# Mutations in a nanobody directed at Shewanella TusB

The target was TusB, a subunit of a sulfurtransferase complex from Shewanella. The site combined helical surface with neighbouring strands and loops, and offered acidic side chains, hydrophobic patches and exposed backbone. All structures and outcomes here were computed, and no experiment supports them.

Target sequence: MILHTIQTSPAKGNRLALCLRFMREQDSLLLLGDGINSLLSPQIKQQLSNTTLYLLQDDVNARGLANALMQYDMISYEDFVALTISHNKVINW

Starting nanobody, 118 residues: QVQLVESGGGLVQAGGSLRLSCVVSGSHFALYVIGWYRQAPGKQRELVAAIRNQSRTEYVDSVKGRFTISKDNAKKTVYLQMNSLKPEDTADYFCNLNFPGRPDLDVWGQGTQVTVSS

Structure prediction before any mutation:
Amino acid sequence: MILHTIQTSPAKGNRLALCLRFMREQDSLLLLGDGINSLLSPQIKQQLSNTTLYLLQDDVNARGLANALMQYDMISYEDFVALTISHNKVINW
Amino acid sequence: QVQLVESGGGLVQAGGSLRLSCVVSGSHFALYVIGWYRQAPGKQRELVAAIRNQSRTEYVDSVKGRFTISKDNAKKTVYLQMNSLKPEDTADYFCNLNFPGRPDLDVWGQGTQVTVSS
């Protein structure tokens, strides 16, 4: 069970596409930093529709996207720490 | 310590609706896998529905299209909306919480009775 994290904007490469090819069903994906902006794309929203997806709350708030992304599960830093402990490995993309 | 409190059970006529609630105390609610199970007298406890996050839900075939599981992270609450109830749905309904990778975190509520009369 792997926790995948993406912190960079989709405009800076194909990291999300590579991540999704490597993810297994039991894995989790966390978007943080500029990675939050990925969800402004309808195509990326569709690609993530069957993924266990978390957003870091502070980074959503910092970008003013809380209302636009309210349908997603937002987590605290404390939750992030708990995720890293509960997964066997963390891959930062 | 994590605790679960179920509510919303009761007596309802066949074809009616009920909404069960499971309120979770403690931290990390957004990360938990939370499910509803039921047990009729003399039968084994069976999974009814489970939710890991907003896009990851599971249902037993007998309730698909009639029951909907959902969660509200702000209220730390999981709901089971039960529509088109049948006498066969009569059971004690239990909320369960687990955290993948933490087998020591497997918590049950006390249950809430649902009785569907014909």

Numbering runs sequentially along each chain, without an antibody scheme. At the start, the nanobody's CDR1 lay against target Y54 and the helix around D79, CDR2 met target T52 and D73, and CDR3 reached target M1 and S86. Framework K71 formed a salt bridge with target D73. Each mutant was built on and compared with the best design so far, called the template.

## L31→F, R56→S and F99→N

Together, L31→F, R56→S and F99→N ranked far lower. In the template, L31 packed against target Y54, D79 and L83, R56 formed a salt bridge with target E25, and F99 rested on target A82 and S86. The mutant could not be docked reliably, so no single mutation could be blamed.

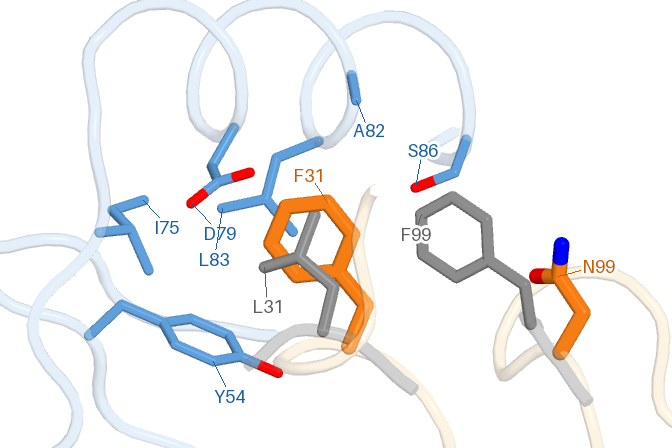
L31→F and F99→N near target Y54, D79, A82 and S86, with old side chains gray, new ones orange and target residues blue. Each close-up shows one of several predicted models, with close polar atoms joined by dashes; the text follows the consensus of the predictions, so the two can differ.

## G101→N

G101→N was predicted to be harmless, with no real change in rank. The CDR3 glycine had only grazed target M1 and S86, while asparagine hydrogen-bonded to the S86 backbone. That bond brought no evident benefit, and the template stayed.

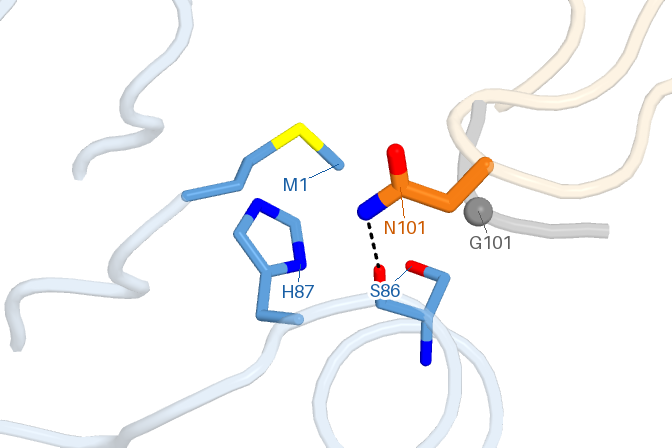
G101→N beside target M1, S86 and H87.

## R52→V

Predicted affinity fell with R52→V. The CDR2 arginine had packed against target T52, and the valine mutant had no dependable pose. A short, branched side chain may have been a poor substitute for a long, charged one.

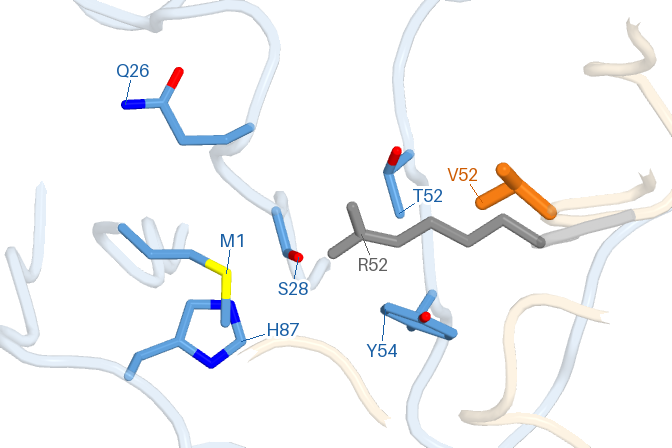
R52→V with target T52, Y54 and their neighbours.

## F99→L and P100→R

The CDR3 pair F99→L and P100→R ranked higher and became the template. Leucine gave up phenylalanine's packing on target A82 and S86, only brushing the latter. Arginine kept proline's contact with target M1 and added hydrogen bonds to target S28 and the Q26 backbone. Its reach and hydrogen-bond donors plausibly explained the gain, though neither mutation was tried alone.

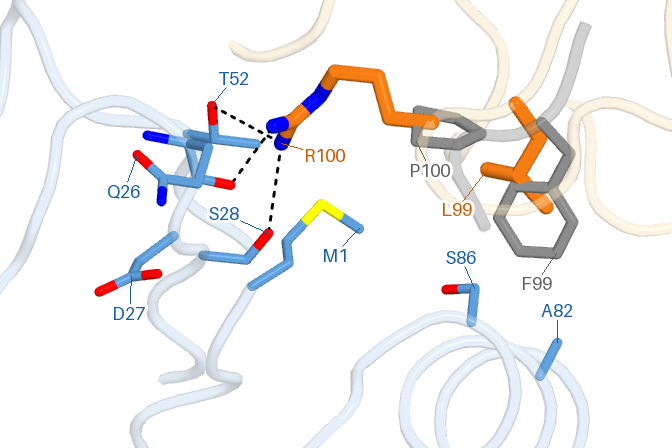
F99→L and P100→R near target M1, Q26, S28 and S86.

## H28→M, N53→I and Q54→D

Combining H28→M, N53→I and Q54→D was predicted to be very harmful, and no trustworthy pose emerged. Binder H28 had hydrogen-bonded to target D79, and binder N53 to the backbone of target L53; neither replacement side chain could do so. Aspartate at 54 may also have been repelled by nearby target D73.

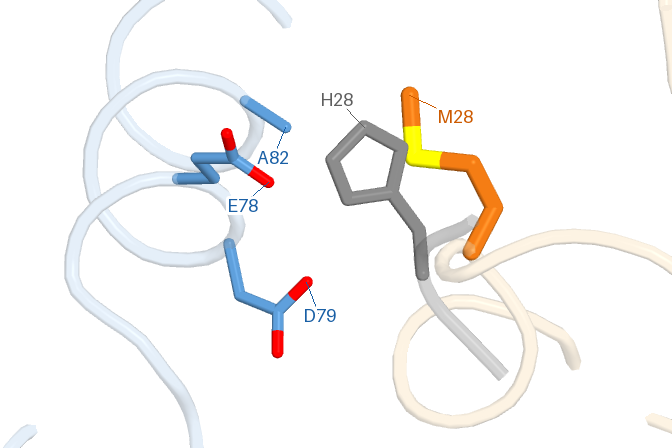
H28→M near target E78, D79 and A82, with the mutant laid onto the template's pose.

## H28→G, N53→T and R100→P

The mutant carrying H28→G, N53→T and R100→P ranked lower. Glycine bonded to target D79 through its backbone but lost histidine's packing on target E78 and A82. Threonine packed on target Y54 and D73, without the bond to target L53. Proline kept only the contact with target M1. Binder Q54 gained contacts with target S49 and T51, which apparently did not compensate.

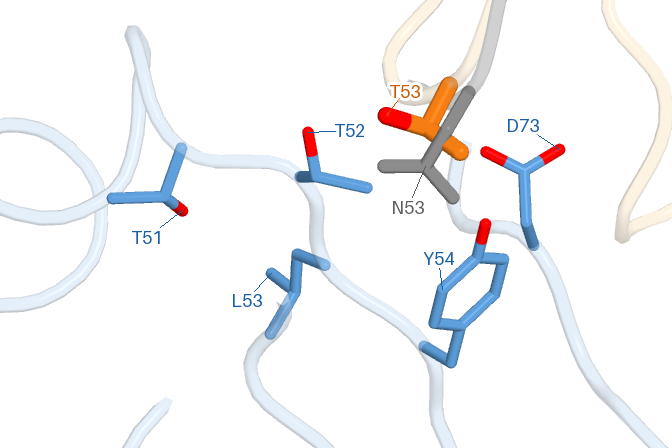
N53→T among target T52, L53, Y54 and D73.

## S55→N

With S55→N, predicted affinity rose sharply, and this mutant became the template. The CDR2 serine had made no stable contact, and asparagine merely skimmed target Q71. Next door, however, binder Q54 gained packing on target S49 and a hydrogen bond to the target T51 backbone. Asparagine may have favored a loop shape that seated Q54 better, although the preceding mutant had gained those contacts too and still ranked lower.

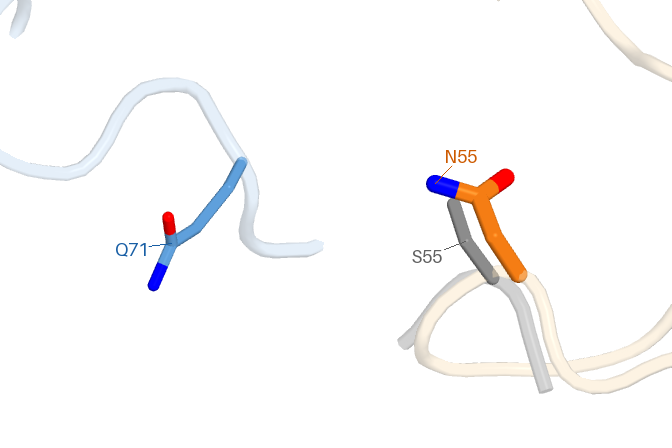
S55→N beside target Q71.

## G101→S

G101→S ranked lower and was dropped. Serine packed against target M1 and S86 and hydrogen-bonded to S86, where glycine had hardly touched either. The contacts did not explain the decline, particularly as asparagine had been tolerated here.

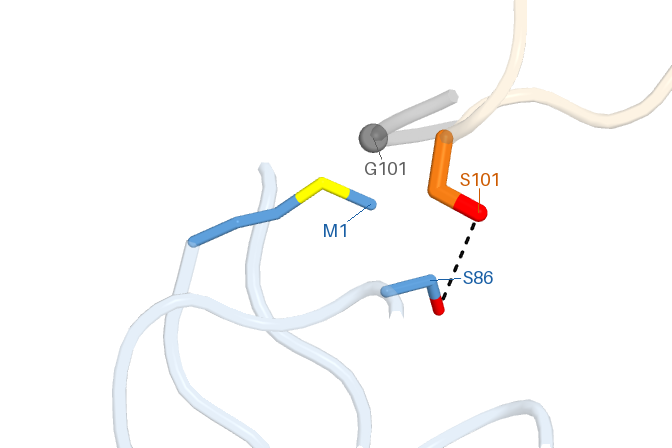
G101→S next to target M1 and S86.

## A30→G and R100→Y

A30→G with R100→Y caused a large fall in predicted affinity. CDR1 position 30 stayed in marginal contact around target Y54 and M74. Tyrosine held none of arginine's contacts with target M1, Q26 and S28, and binder H28 lost its packing on target A82. Losing the arginine seemed the likelier cause, though glycine could also have loosened CDR1.

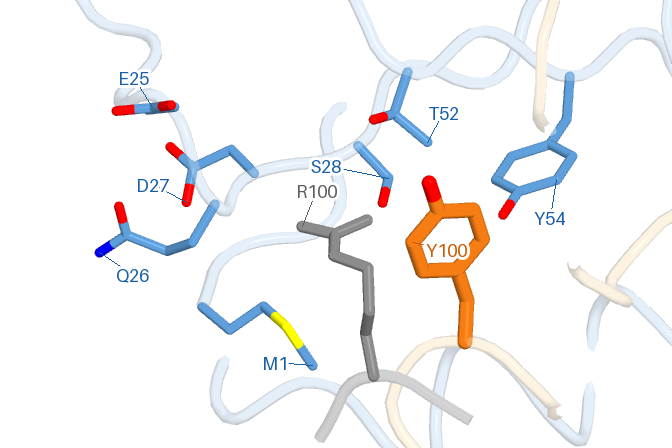
R100→Y near target M1, Q26 and S28.

## Q54→Y and L99→Y

The double mutant Q54→Y and L99→Y ranked far lower. Glutamine had bonded to the backbone of target L48 and T51 and packed on target S49, L53 and Y72. Its replacement packed only on target Q71, suggesting that a ring could not fit where the slender amide had. Tyrosine at 99 bonded to target S86, but binder R102 lost its packing there.

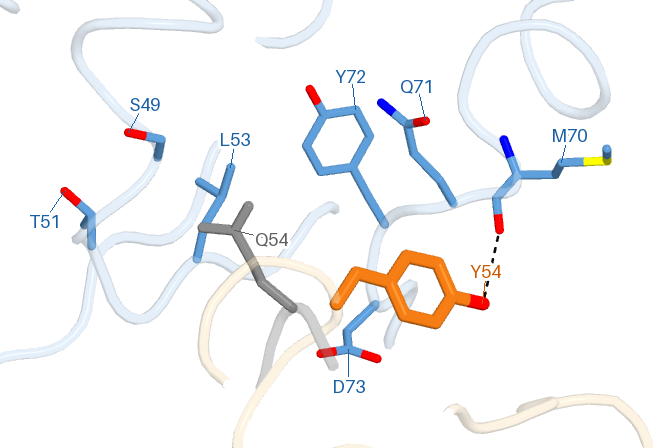
Q54→Y among target S49, T51, Q71 and Y72.

## H28→L, N53→P and R56→K

H28→L, N53→P and R56→K were together predicted to be strongly harmful, leaving the pose uncertain. In the template, H28 bonded to target D79, N53 to target D73 and the L53 backbone, and R56 to the target N50 backbone. Leucine and proline lack side-chain donors, and proline may also have distorted CDR2.

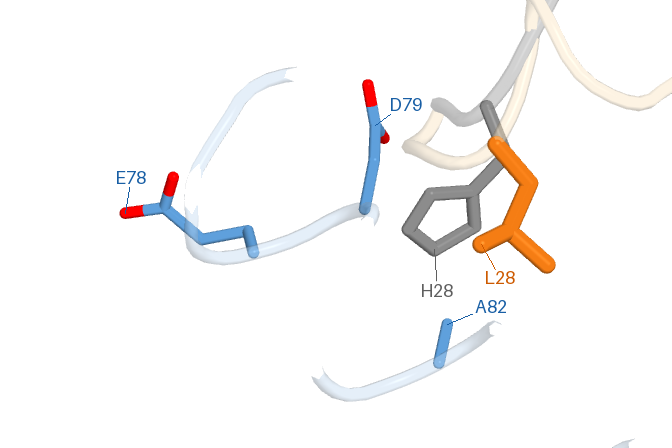
H28→L near target E78, D79 and A82.

## N53→L and L99→W

Predicted affinity fell steeply for N53→L with L99→W, and the model settled on no reliable complex. Leucine could not reproduce asparagine's bonds to target L53 and D73. Tryptophan added considerable bulk where the old side chain had just grazed target S86. Either mutation could have been responsible.

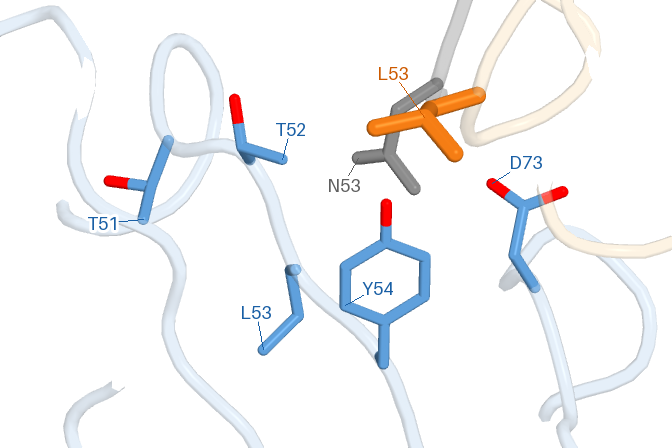
N53→L beside target T52, L53 and D73.

## R52→K, N98→R and L105→I

R52→K, N98→R and L105→I jointly ranked higher, and all were carried into the template. None of these positions held a steady target contact before or after, and framework N73 lost its hydrogen bond to target D73. The contacts therefore left the gain unexplained. Better loop support or added positive charge facing an acidic site were possibilities. Lysine, unlike the earlier valine, kept position 52 long and basic.

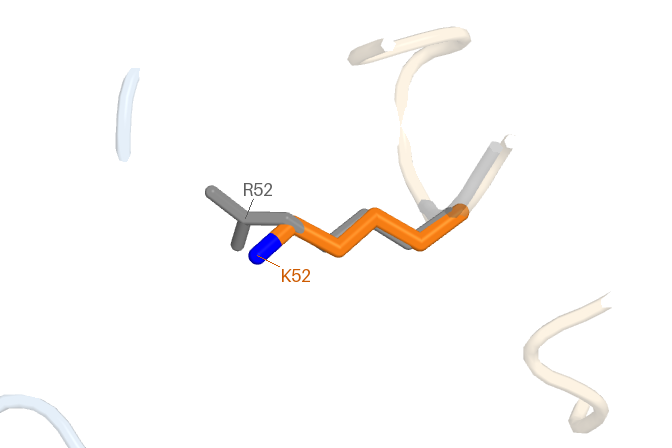
R52→K, with no target residue close enough to be drawn.

## Q54→I

On its own, Q54→I was predicted to be harmful. Isoleucine kept the main-chain bond to target D73 and packed on target Q71, Y72 and D73, but the bonds to the backbone of target L48 and T51 disappeared. As with tyrosine, packing apparently could not replace an amide that paired with exposed backbone.

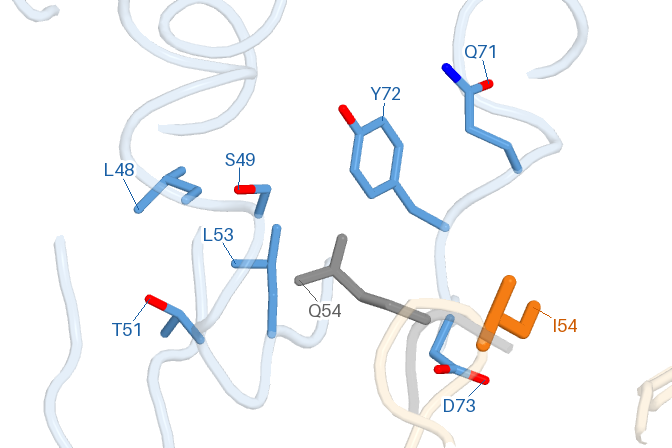
Q54→I near target L48, T51, Y72 and D73.

## N53→S

N53→S left predicted affinity about level, so asparagine was retained. Serine kept the packing on target T52 and the bond to the target L53 backbone but lost the bond to target D73. Binder Q54 and R56 gained bonds to target T51 and T52, respectively. A small polar residue seemed sufficient, perhaps helped by these neighbours.

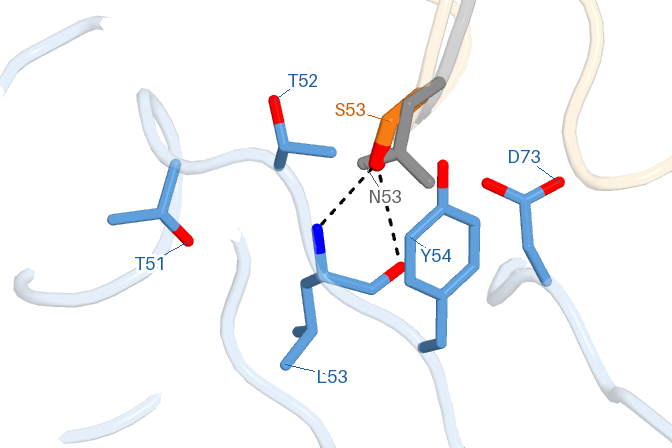
N53→S among target T52, L53 and D73.

## A30→N, N53→T and G101→V

The combination of A30→N, N53→T and G101→V ranked much lower. Asparagine gained a bond to the target M74 backbone, threonine kept the bond to target L53 but lost that to D73, and valine packed on target M1. Meanwhile, binder R100 lost its bond to target S28. Valine may have disturbed the adjacent arginine, but its effect was not isolated.

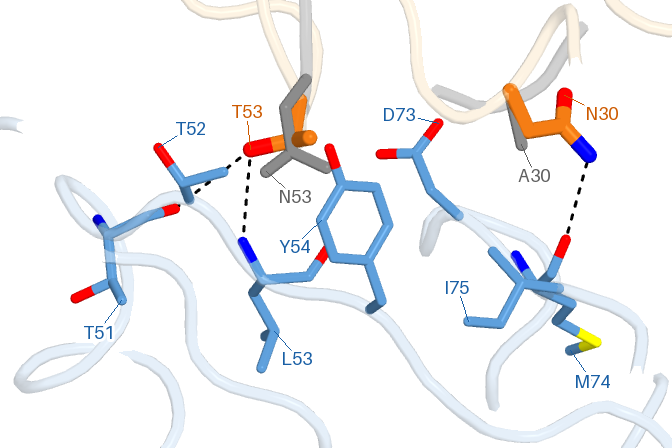
A30→N and N53→T near target L53, Y54, D73 and M74.

## A30→F and R100→V

A30→F paired with R100→V was predicted to be highly harmful. Phenylalanine packed on target D73, which alanine had only brushed, and binder Q54 lost its main-chain bond to that residue. Valine bonded through its backbone to target S86 but gave up arginine's contacts with target M1, Q26 and S28. Both the CDR2 and CDR3 attachments appeared to suffer.

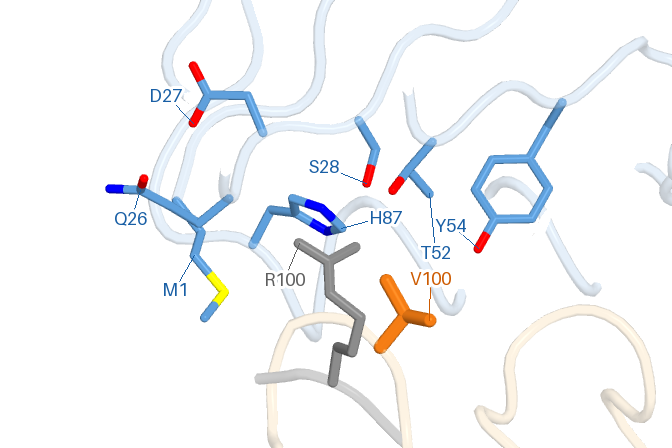
R100→V near target M1, Q26 and S28.

## R56→T

Predicted affinity dropped with R56→T. Arginine had packed on target N50 and bonded to its backbone, whereas threonine made no lasting contact. Binder Q54 also lost its contacts with target L48 and S49. The long side chain probably helped hold this part of CDR2 against the target.

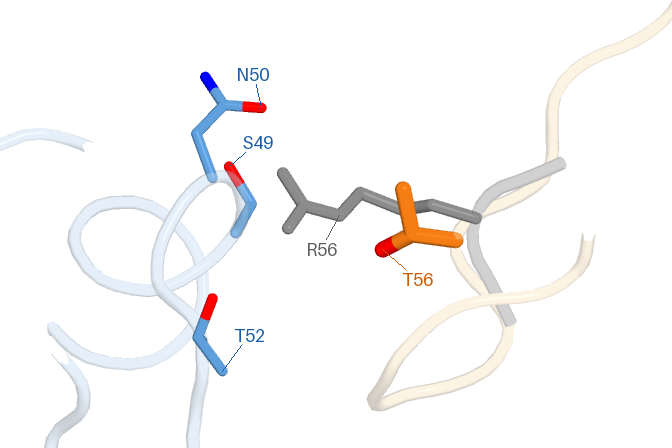
R56→T beside target S49, N50 and T52.

## H28→T, L31→Y and R100→Q

H28→T, L31→Y and R100→Q together ranked far below the template. Threonine packed on target D79 but lost histidine's bond to it and the packing on target E78 and A82. Tyrosine kept contact with target Y54 and D79 but not L83. Glutamine only grazed the surface, without arginine's bonds to target Q26 and S28, so polarity alone seemed insufficient.

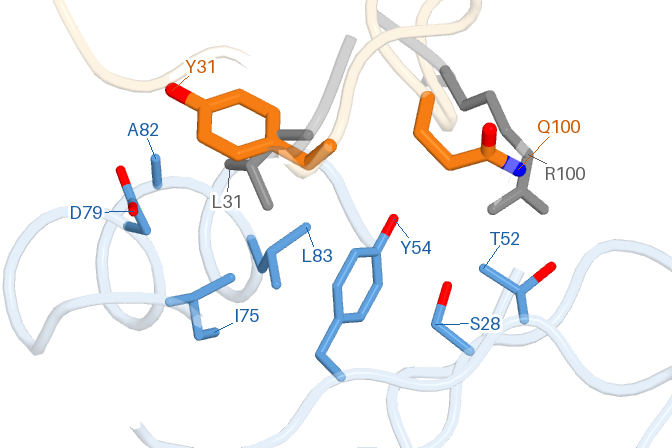
L31→Y and R100→Q near target S28, Y54, D79 and L83.

## The resulting design

The best design carried R52→K, S55→N, N98→R, F99→L, P100→R and L105→I. It ranked far higher than the start, with a confidently predicted interface.

Final sequence: QVQLVESGGGLVQAGGSLRLSCVVSGSHFALYVIGWYRQAPGKQRELVAAIKNQNRTEYVDSVKGRFTISKDNAKKTVYLQMNSLKPEDTADYFCNLRLRGRPDIDVWGQGTQVTVSS

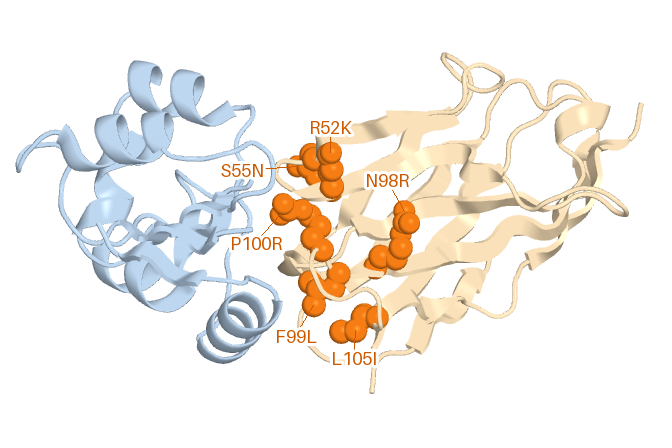
The whole final complex, with the target pale blue, the nanobody pale orange and side chains that differ from the start as orange spheres.

## What TusB wants from a binder

The predictions favored polar side chains that reached the target's exposed backbone. In CDR2, that meant glutamine at 54 for target L48 and T51, arginine at 56 for target N50, and asparagine or serine at 53 for target L53. Asparagine at 55 gave the largest predicted gain despite little direct contact. Position 52 did best long and basic, and framework K71 kept its salt bridge with target D73.

In CDR3, the predictions favored arginine at 100, spanning target M1, Q26 and S28, with R102 packed on target S86. In CDR1, they favored histidine at 28 against target D79 and leucine at 31 against target Y54 and L83. Positions 28, 31 and 100 were only changed in combinations, so their individual importance was less certain.

The models argued against valine at 52, isoleucine at 54, threonine at 56 and serine at 101. Combinations placing hydrophobic residues at 53, or new aromatic rings at 30, 31, 54, 99 or 100, also fared poorly. An extra contact did not by itself raise predicted affinity, and the favored designs preserved the hydrogen bonds of binder Q54 and R100.